# Side-chain replacements in a minibinder against pyrophosphatase PpaX

The target was PpaX, a bacterial pyrophosphatase. Its site combined an exposed, largely nonpolar helix face with nearby arginines and a loop leading into an acidic patch.

Target sequence: MKSERRAGILFDLDGVLIDSEHAHYEATRLAFRERRLPELSAEMYQALMLGRPDREAIAAGLAALGLPAQELVPLLAAKARFYRELLRDGAVELLEDGLATLEAALRHGYPVAVVTGALADEAEWALRAAGVRERVPVLVSAEDVSRGKPDPEPYLLGCARLGTVPEQSIAIEDSPAGVAAGRAAGLRVLAVARRSFPELARADRVVERLSWDDVAALLAQEP

Starting sequence of the 90-residue binder: QDDDSSIKELVKIVVNFMLEILEILEEEFPDNEEVREEIKILKRLVKELRKEVEEGIDEEYYEDLKALLREVFELLIEFYKEKIKYYENQ

From the binder's second helix, I41 lay against target A77, A80, R81 and R84, and L45 against target L76 and A77. Binder E37, K40 and R44 formed salt bridges alongside. From the third helix, D64, A67 and L68 gathered around target V73.

All structures and effects were computed, not measured, with each effect obtained by comparing predicted interfaces. Every trial modified the best design so far, the incumbent, and was judged against it.

## Trial 1: E38D + E48Q + L49Q

Together, E38D + E48Q + L49Q were predicted to weaken binding greatly and were discarded. None of these second-helix residues had held a steady contact with the target, yet the variant could not be placed on it reliably. The contacts did not explain the loss.

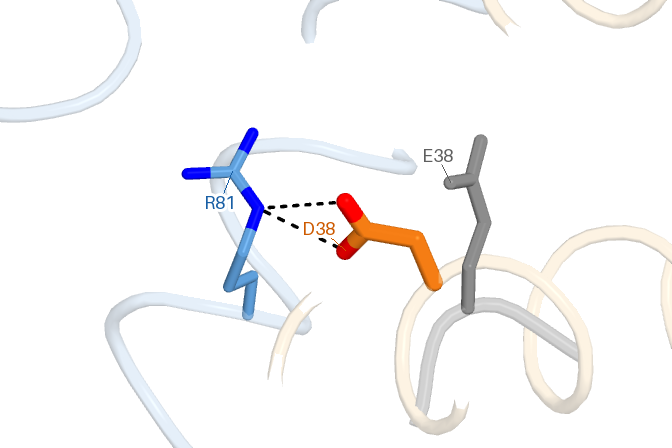
Binder E38D is shown near target R81, with the old side chain gray, the new one orange and target residues blue. Only one of the repeated predictions is pictured each time, with dashes for its possible hydrogen bonds; the text counts only contacts that most of the models share.

## Trial 2: L45V + E60L + L68H

The set L45V + E60L + L68H weakened predicted binding, so the starting design stayed. Binder L45 had rested on target L76 and A77, and binder L68 on target V73, while E60 had only grazed target R55. No dependable pose emerged. Shortening one leucine and making the other polar may have eroded the hydrophobic contact.

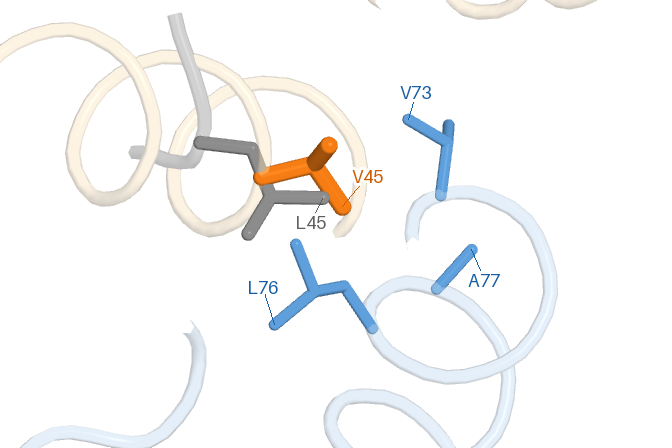
Binder L45V appears beside target V73, L76 and A77.

## Trial 3: E37D + E63I + D64N

The combination E37D + E63I + D64N was predicted to strengthen binding greatly and became the incumbent. The shorter D37 preserved the salt bridges to target R84 and R88 and remained near the like-charged target D121. I63 settled against target Q70, which the glutamate had scarcely reached. N64 stayed on target V73 but gave up the bridge to target R55, and binder E38 gained one to target R81. Better packing and rearranged charge pairs could both have helped, but no replacement could be credited alone.

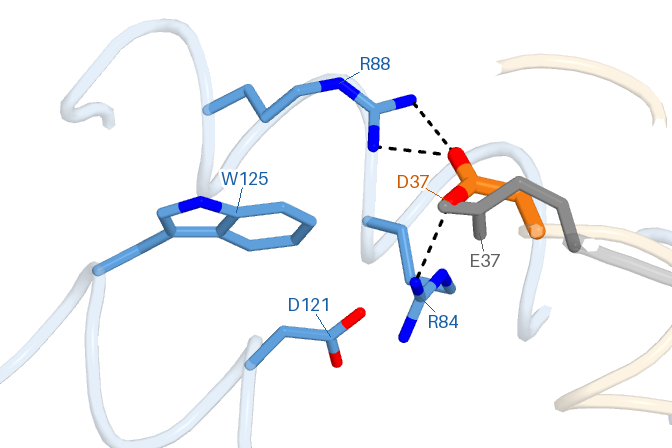
Binder E37D is drawn with target R84, R88, D121 and W125.

## Trial 4: R44D + N64M

Predicted binding weakened sharply with R44D + N64M, and the pair was dropped. In the incumbent, R44 had hydrogen-bonded to the backbone of target G117 and leaned on target L119, while N64 met target V73. The variant's placement was uncertain. Aspartate lacks arginine's reach and hydrogen-bond donors and might have been repelled by target E122, although the methionine could also have contributed.

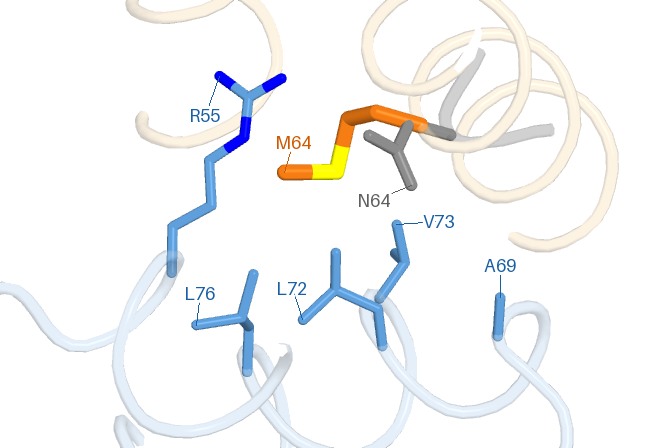
Binder N64M is shown among target R55, A69, L72, V73 and L76.

## Trial 5: K40G + R44S

With K40G + R44S, modelled binding was far weaker, and the incumbent stood. K40 had formed a salt bridge with target D121, despite lying near the positive target R84, and R44 had engaged target G117 and L119. No trustworthy pose remained. Removing both long cationic side chains probably cost these contacts, and glycine may also have loosened the helix.

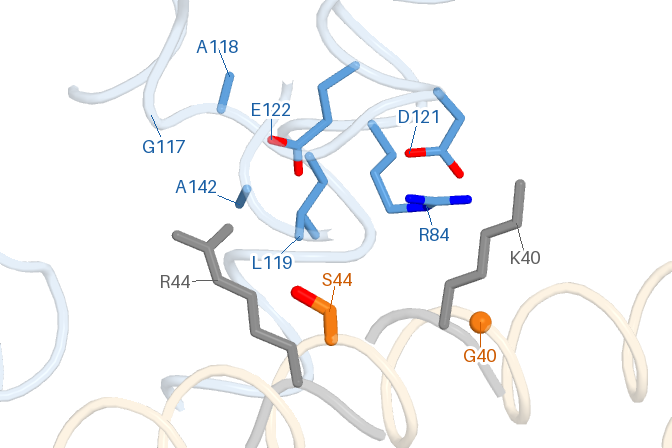
Binder K40G and R44S appear with target R84, G117, L119, D121 and E122.

## Trial 6: E33W

E33W left predicted binding essentially unchanged and was not adopted. On the second helix, a salt bridge to target R88 gave way to tryptophan packing against the same arginine. Aromatic rings can associate favorably with guanidinium groups, so one interaction may have roughly paid for the other.

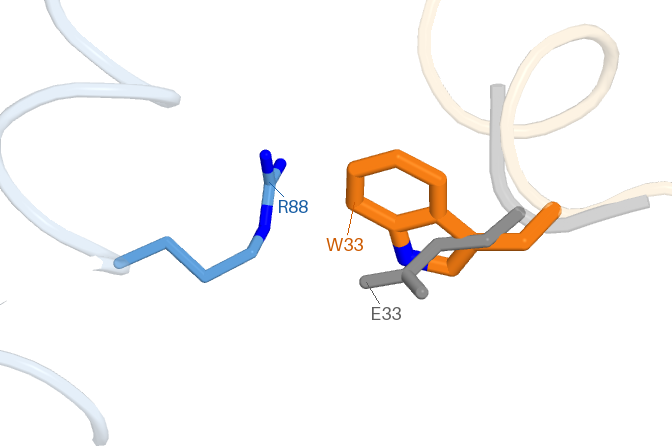
Binder E33W is drawn beside target R88.

## Trial 7: K40G + R44S + K51N

The set K40G + R44S + K51N was predicted to weaken binding severely and was rejected. Binder K51, farther along the second helix, had only brushed target S146. The complex could not be modelled with confidence. Because K40G + R44S had already produced a large loss, this trial revealed little about the asparagine.

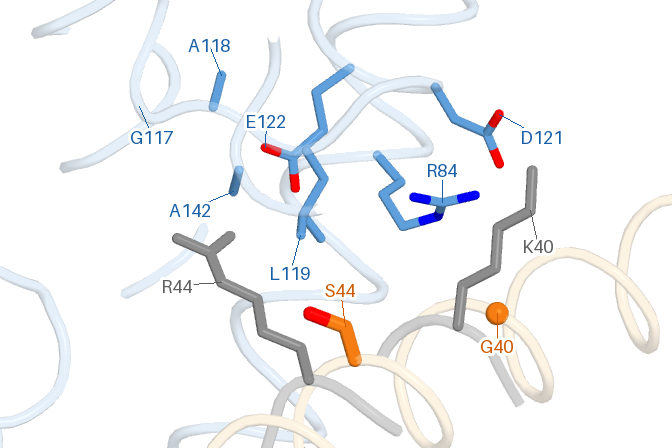
Target R84, G117, L119, D121 and E122 are shown around binder K40G and R44S.

## Trial 8: I41K

On its own, I41K made predicted binding much weaker, so isoleucine stayed. It had nestled among target A77, A80, R81 and R84, where alanine methyl groups and arginine stems offered a nonpolar surface. The lysine variant had no reliable pose, plausibly because it would have had to bury a positive charge beside those arginines.

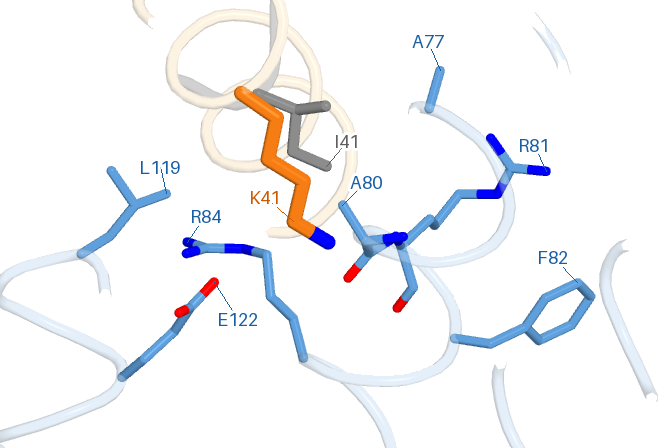
Binder I41K, laid onto the earlier design's pose, appears with target A77, A80, R81 and R84.

## Trial 9: E71L

E71L was predicted to strengthen binding and was carried forward. The third-helix glutamate had made only glancing contact with target V73 and P74, whereas leucine packed against V73. It probably extended the nonpolar cover that binder A67 and L68 already gave this valine.

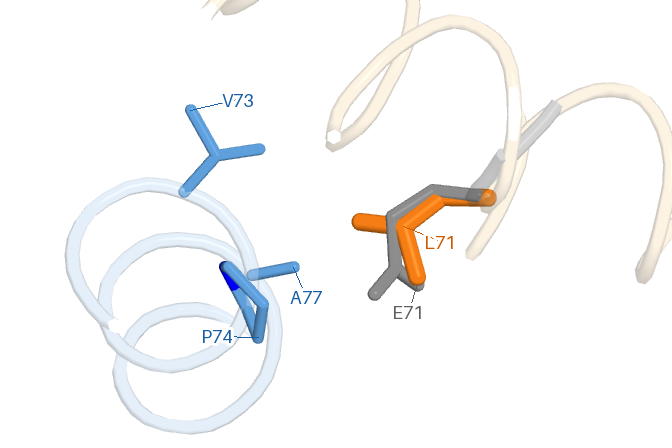
Binder E71L is shown opposite target V73, P74 and A77.

## Trial 10: K40G + L71E

The pair K40G + L71E greatly weakened computed binding and was set aside. The restored glutamate lay on target P74 instead of V73. G40 lost the bridge to target D121, and binder R44 lost its hydrogen bond to target G117. The decline exceeded the preceding gain, suggesting that glycine carried a cost beyond the reversal at position 71.

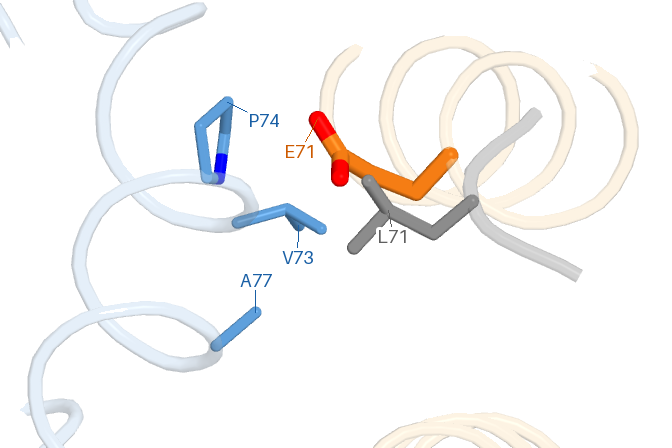
Binder L71E is drawn with target V73, P74 and A77.

## Trial 11: L71F

Binding was predicted to weaken greatly with L71F, and leucine was retained. Phenylalanine reached target P74 as well as V73, binder R44 gained a salt bridge to target E122, and binder E52 met target R55. These added contacts did not account for the result. The rigid ring may simply have fitted less comfortably than leucine.

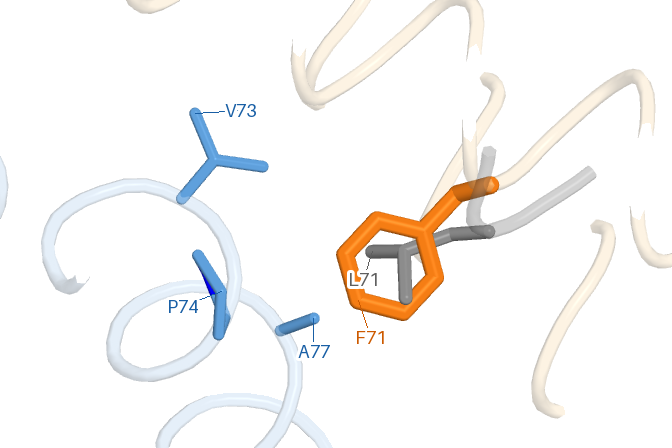
Binder L71F appears next to target V73, P74 and A77.

## Trial 12: I41L + A67L

The replacements I41L + A67L weakened predicted binding by a wide margin, and neither was kept. I41 had occupied the surface around target A77 and A80, and A67 had sat against target V73. The variant found no convincing pose. Both positions stayed hydrophobic, which pointed to shape: altered branching at 41, extra bulk at 67, or both.

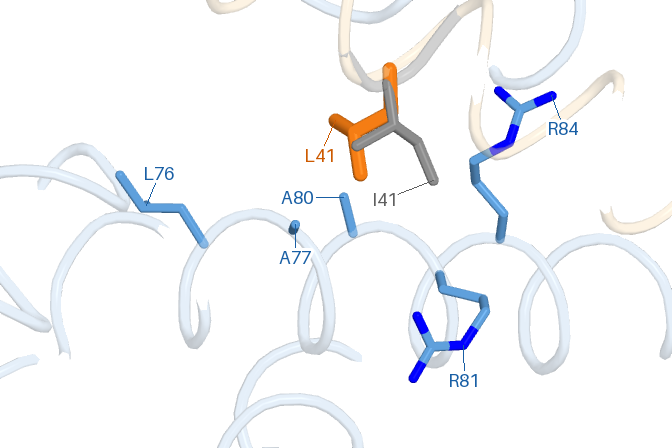
Binder I41L, overlaid on the earlier design's pose, is shown with target L76, A77, A80, R81 and R84.

## Trial 13: D37Y

D37Y was predicted to weaken binding sharply and was discarded. Tyrosine hydrogen-bonded to target E122 and the A80 backbone, and lay against target R84, L119, D121 and E122. However, the aspartate's bridges to target R84 and R88 vanished, as did the contact of binder I41 with R84. New bridges from binder E33 to target R84 and binder E48 to target R55 apparently did not compensate. A compact acid seemed better suited to this position.

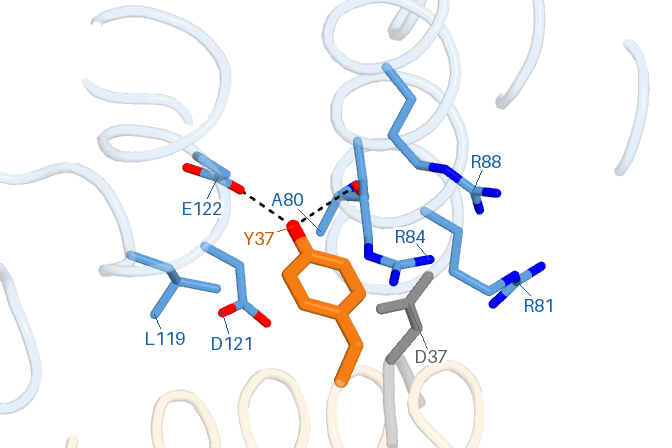
Binder D37Y is drawn among target A80, R84, R88, L119, D121 and E122.

## Trial 14: D37Q + R44Y

Modelled binding became far weaker with D37Q + R44Y, leaving the incumbent in place. Q37 hydrogen-bonded to target R84 but could not form salt bridges. Y44 spread over target L119, A142 and E143 without bonding to G117, while binder K51 gained a hydrogen bond to the target V145 backbone. The lost charge pairing, the lost G117 bond or both may have outweighed these additions.

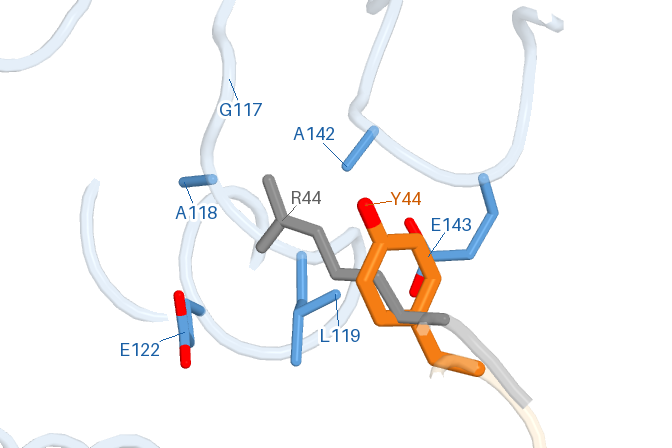
Binder R44Y appears with target G117, L119, A142 and E143.

## Trial 15: R44Q

The single replacement R44Q was predicted to weaken binding, so arginine remained. Glutamine kept the contact with target L119 but lost the hydrogen bond to the target G117 backbone. This suggested that packing supplied only part of arginine's value, the rest coming from its long reach and charged, hydrogen-donating tip.

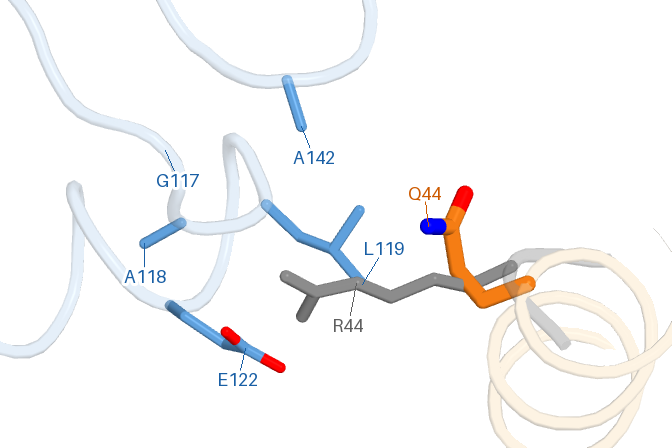
Binder R44Q is shown near target G117, L119 and E122.

## Trial 16: R44S + I63Q

R44S + I63Q brought a large weakening of predicted binding and was not retained. Serine lost the bond to target G117 and hardly reached target L119, while glutamine only skimmed target Q70, where isoleucine had packed. Contact thus thinned on both binder helices, although each replacement's share could not be separated.

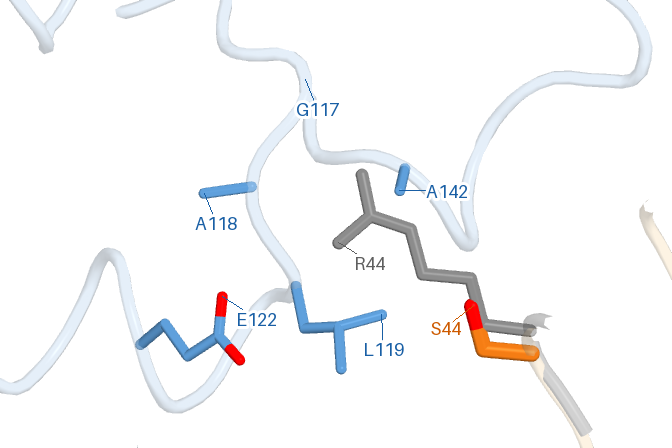
Binder R44S is drawn alongside target G117, L119 and E122.

## Trial 17: K51N + E60Q

The pair K51N + E60Q was predicted to strengthen binding and entered the incumbent. Where lysine had merely grazed target S146 and R147, asparagine hydrogen-bonded to the S146 backbone and rested against R147. Position 60, previously without steady contact, now lightly touched target A69 and L72. Binder E48 also gained a salt bridge to target R55, and binder E52 packed against that arginine. Removing a positive charge beside target R147 and adding a hydrogen bond plausibly helped, but neither replacement was tested alone.

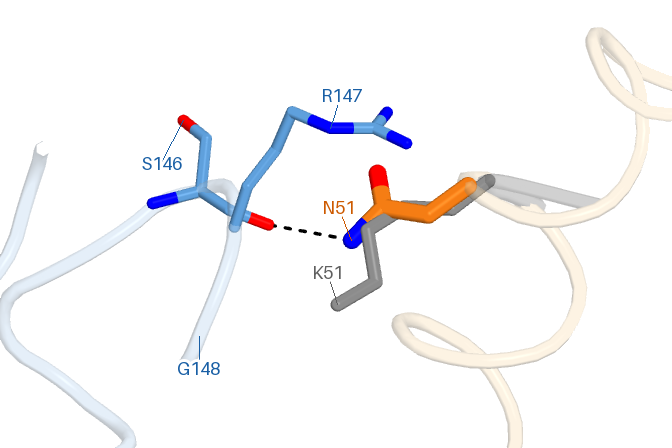
Binder K51N appears beside target S146, R147 and G148.

## Trial 18: E55K

Predicted binding was about the same with E55K, and the glutamate was kept. Neither side chain at this second-helix position made steady contact with the target, which probably explained why a charge reversal mattered so little.

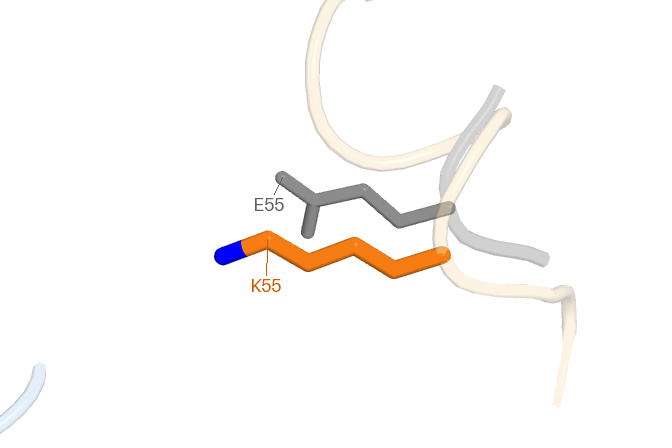
Binder E55K is shown with no target residue close enough to be drawn.

## The final design

The best design was the incumbent from trial 17, carrying E37D + K51N + E60Q + E63I + D64N + E71L. Its interface was modelled with confidence, and it was predicted to bind far more strongly than the starting design.

Final sequence: QDDDSSIKELVKIVVNFMLEILEILEEEFPDNEEVRDEIKILKRLVKELRNEVEEGIDEQYYINLKALLRLVFELLIEFYKEKIKYYENQ

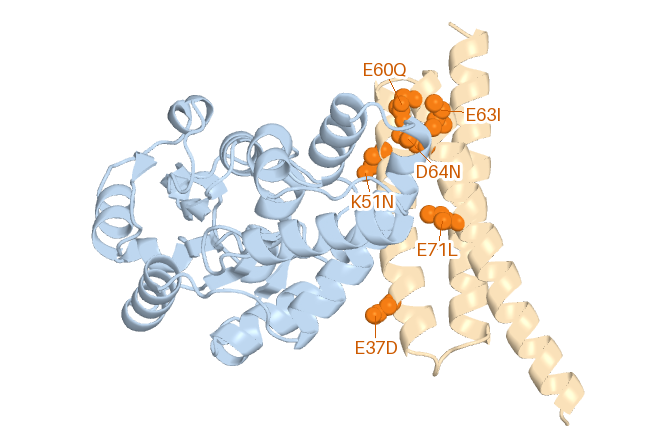
The whole final complex is shown with the target pale blue, the binder pale orange and side chains that differ from the start as orange spheres.

## What PpaX wants from a binder

The predictions favored an aliphatic core: binder I41 and L45 on the target helix around A77, A67, L68 and L71 around target V73, and I63 against target A69 and Q70. Leucine at 71 outperformed both glutamate and phenylalanine.

Around that core, they favored an acid at binder position 37 for target R84 and R88, lysine at 40 for target D121, and arginine at 44 for target G117, L119 and E122. Binder E48 and E52 paired with target R55, and N51 reached the target S146 backbone. Support for N51, Q60, I63, N64 and aspartate over glutamate at 37 came only from combined replacements.

The predictions argued against lysine at 41, tyrosine at 37 and giving up arginine at 44, and less directly against glycine at 40. Additional contacts were no guarantee of stronger predicted binding, since aromatic rings at 37 and 71 touched more of the target and still fared much worse.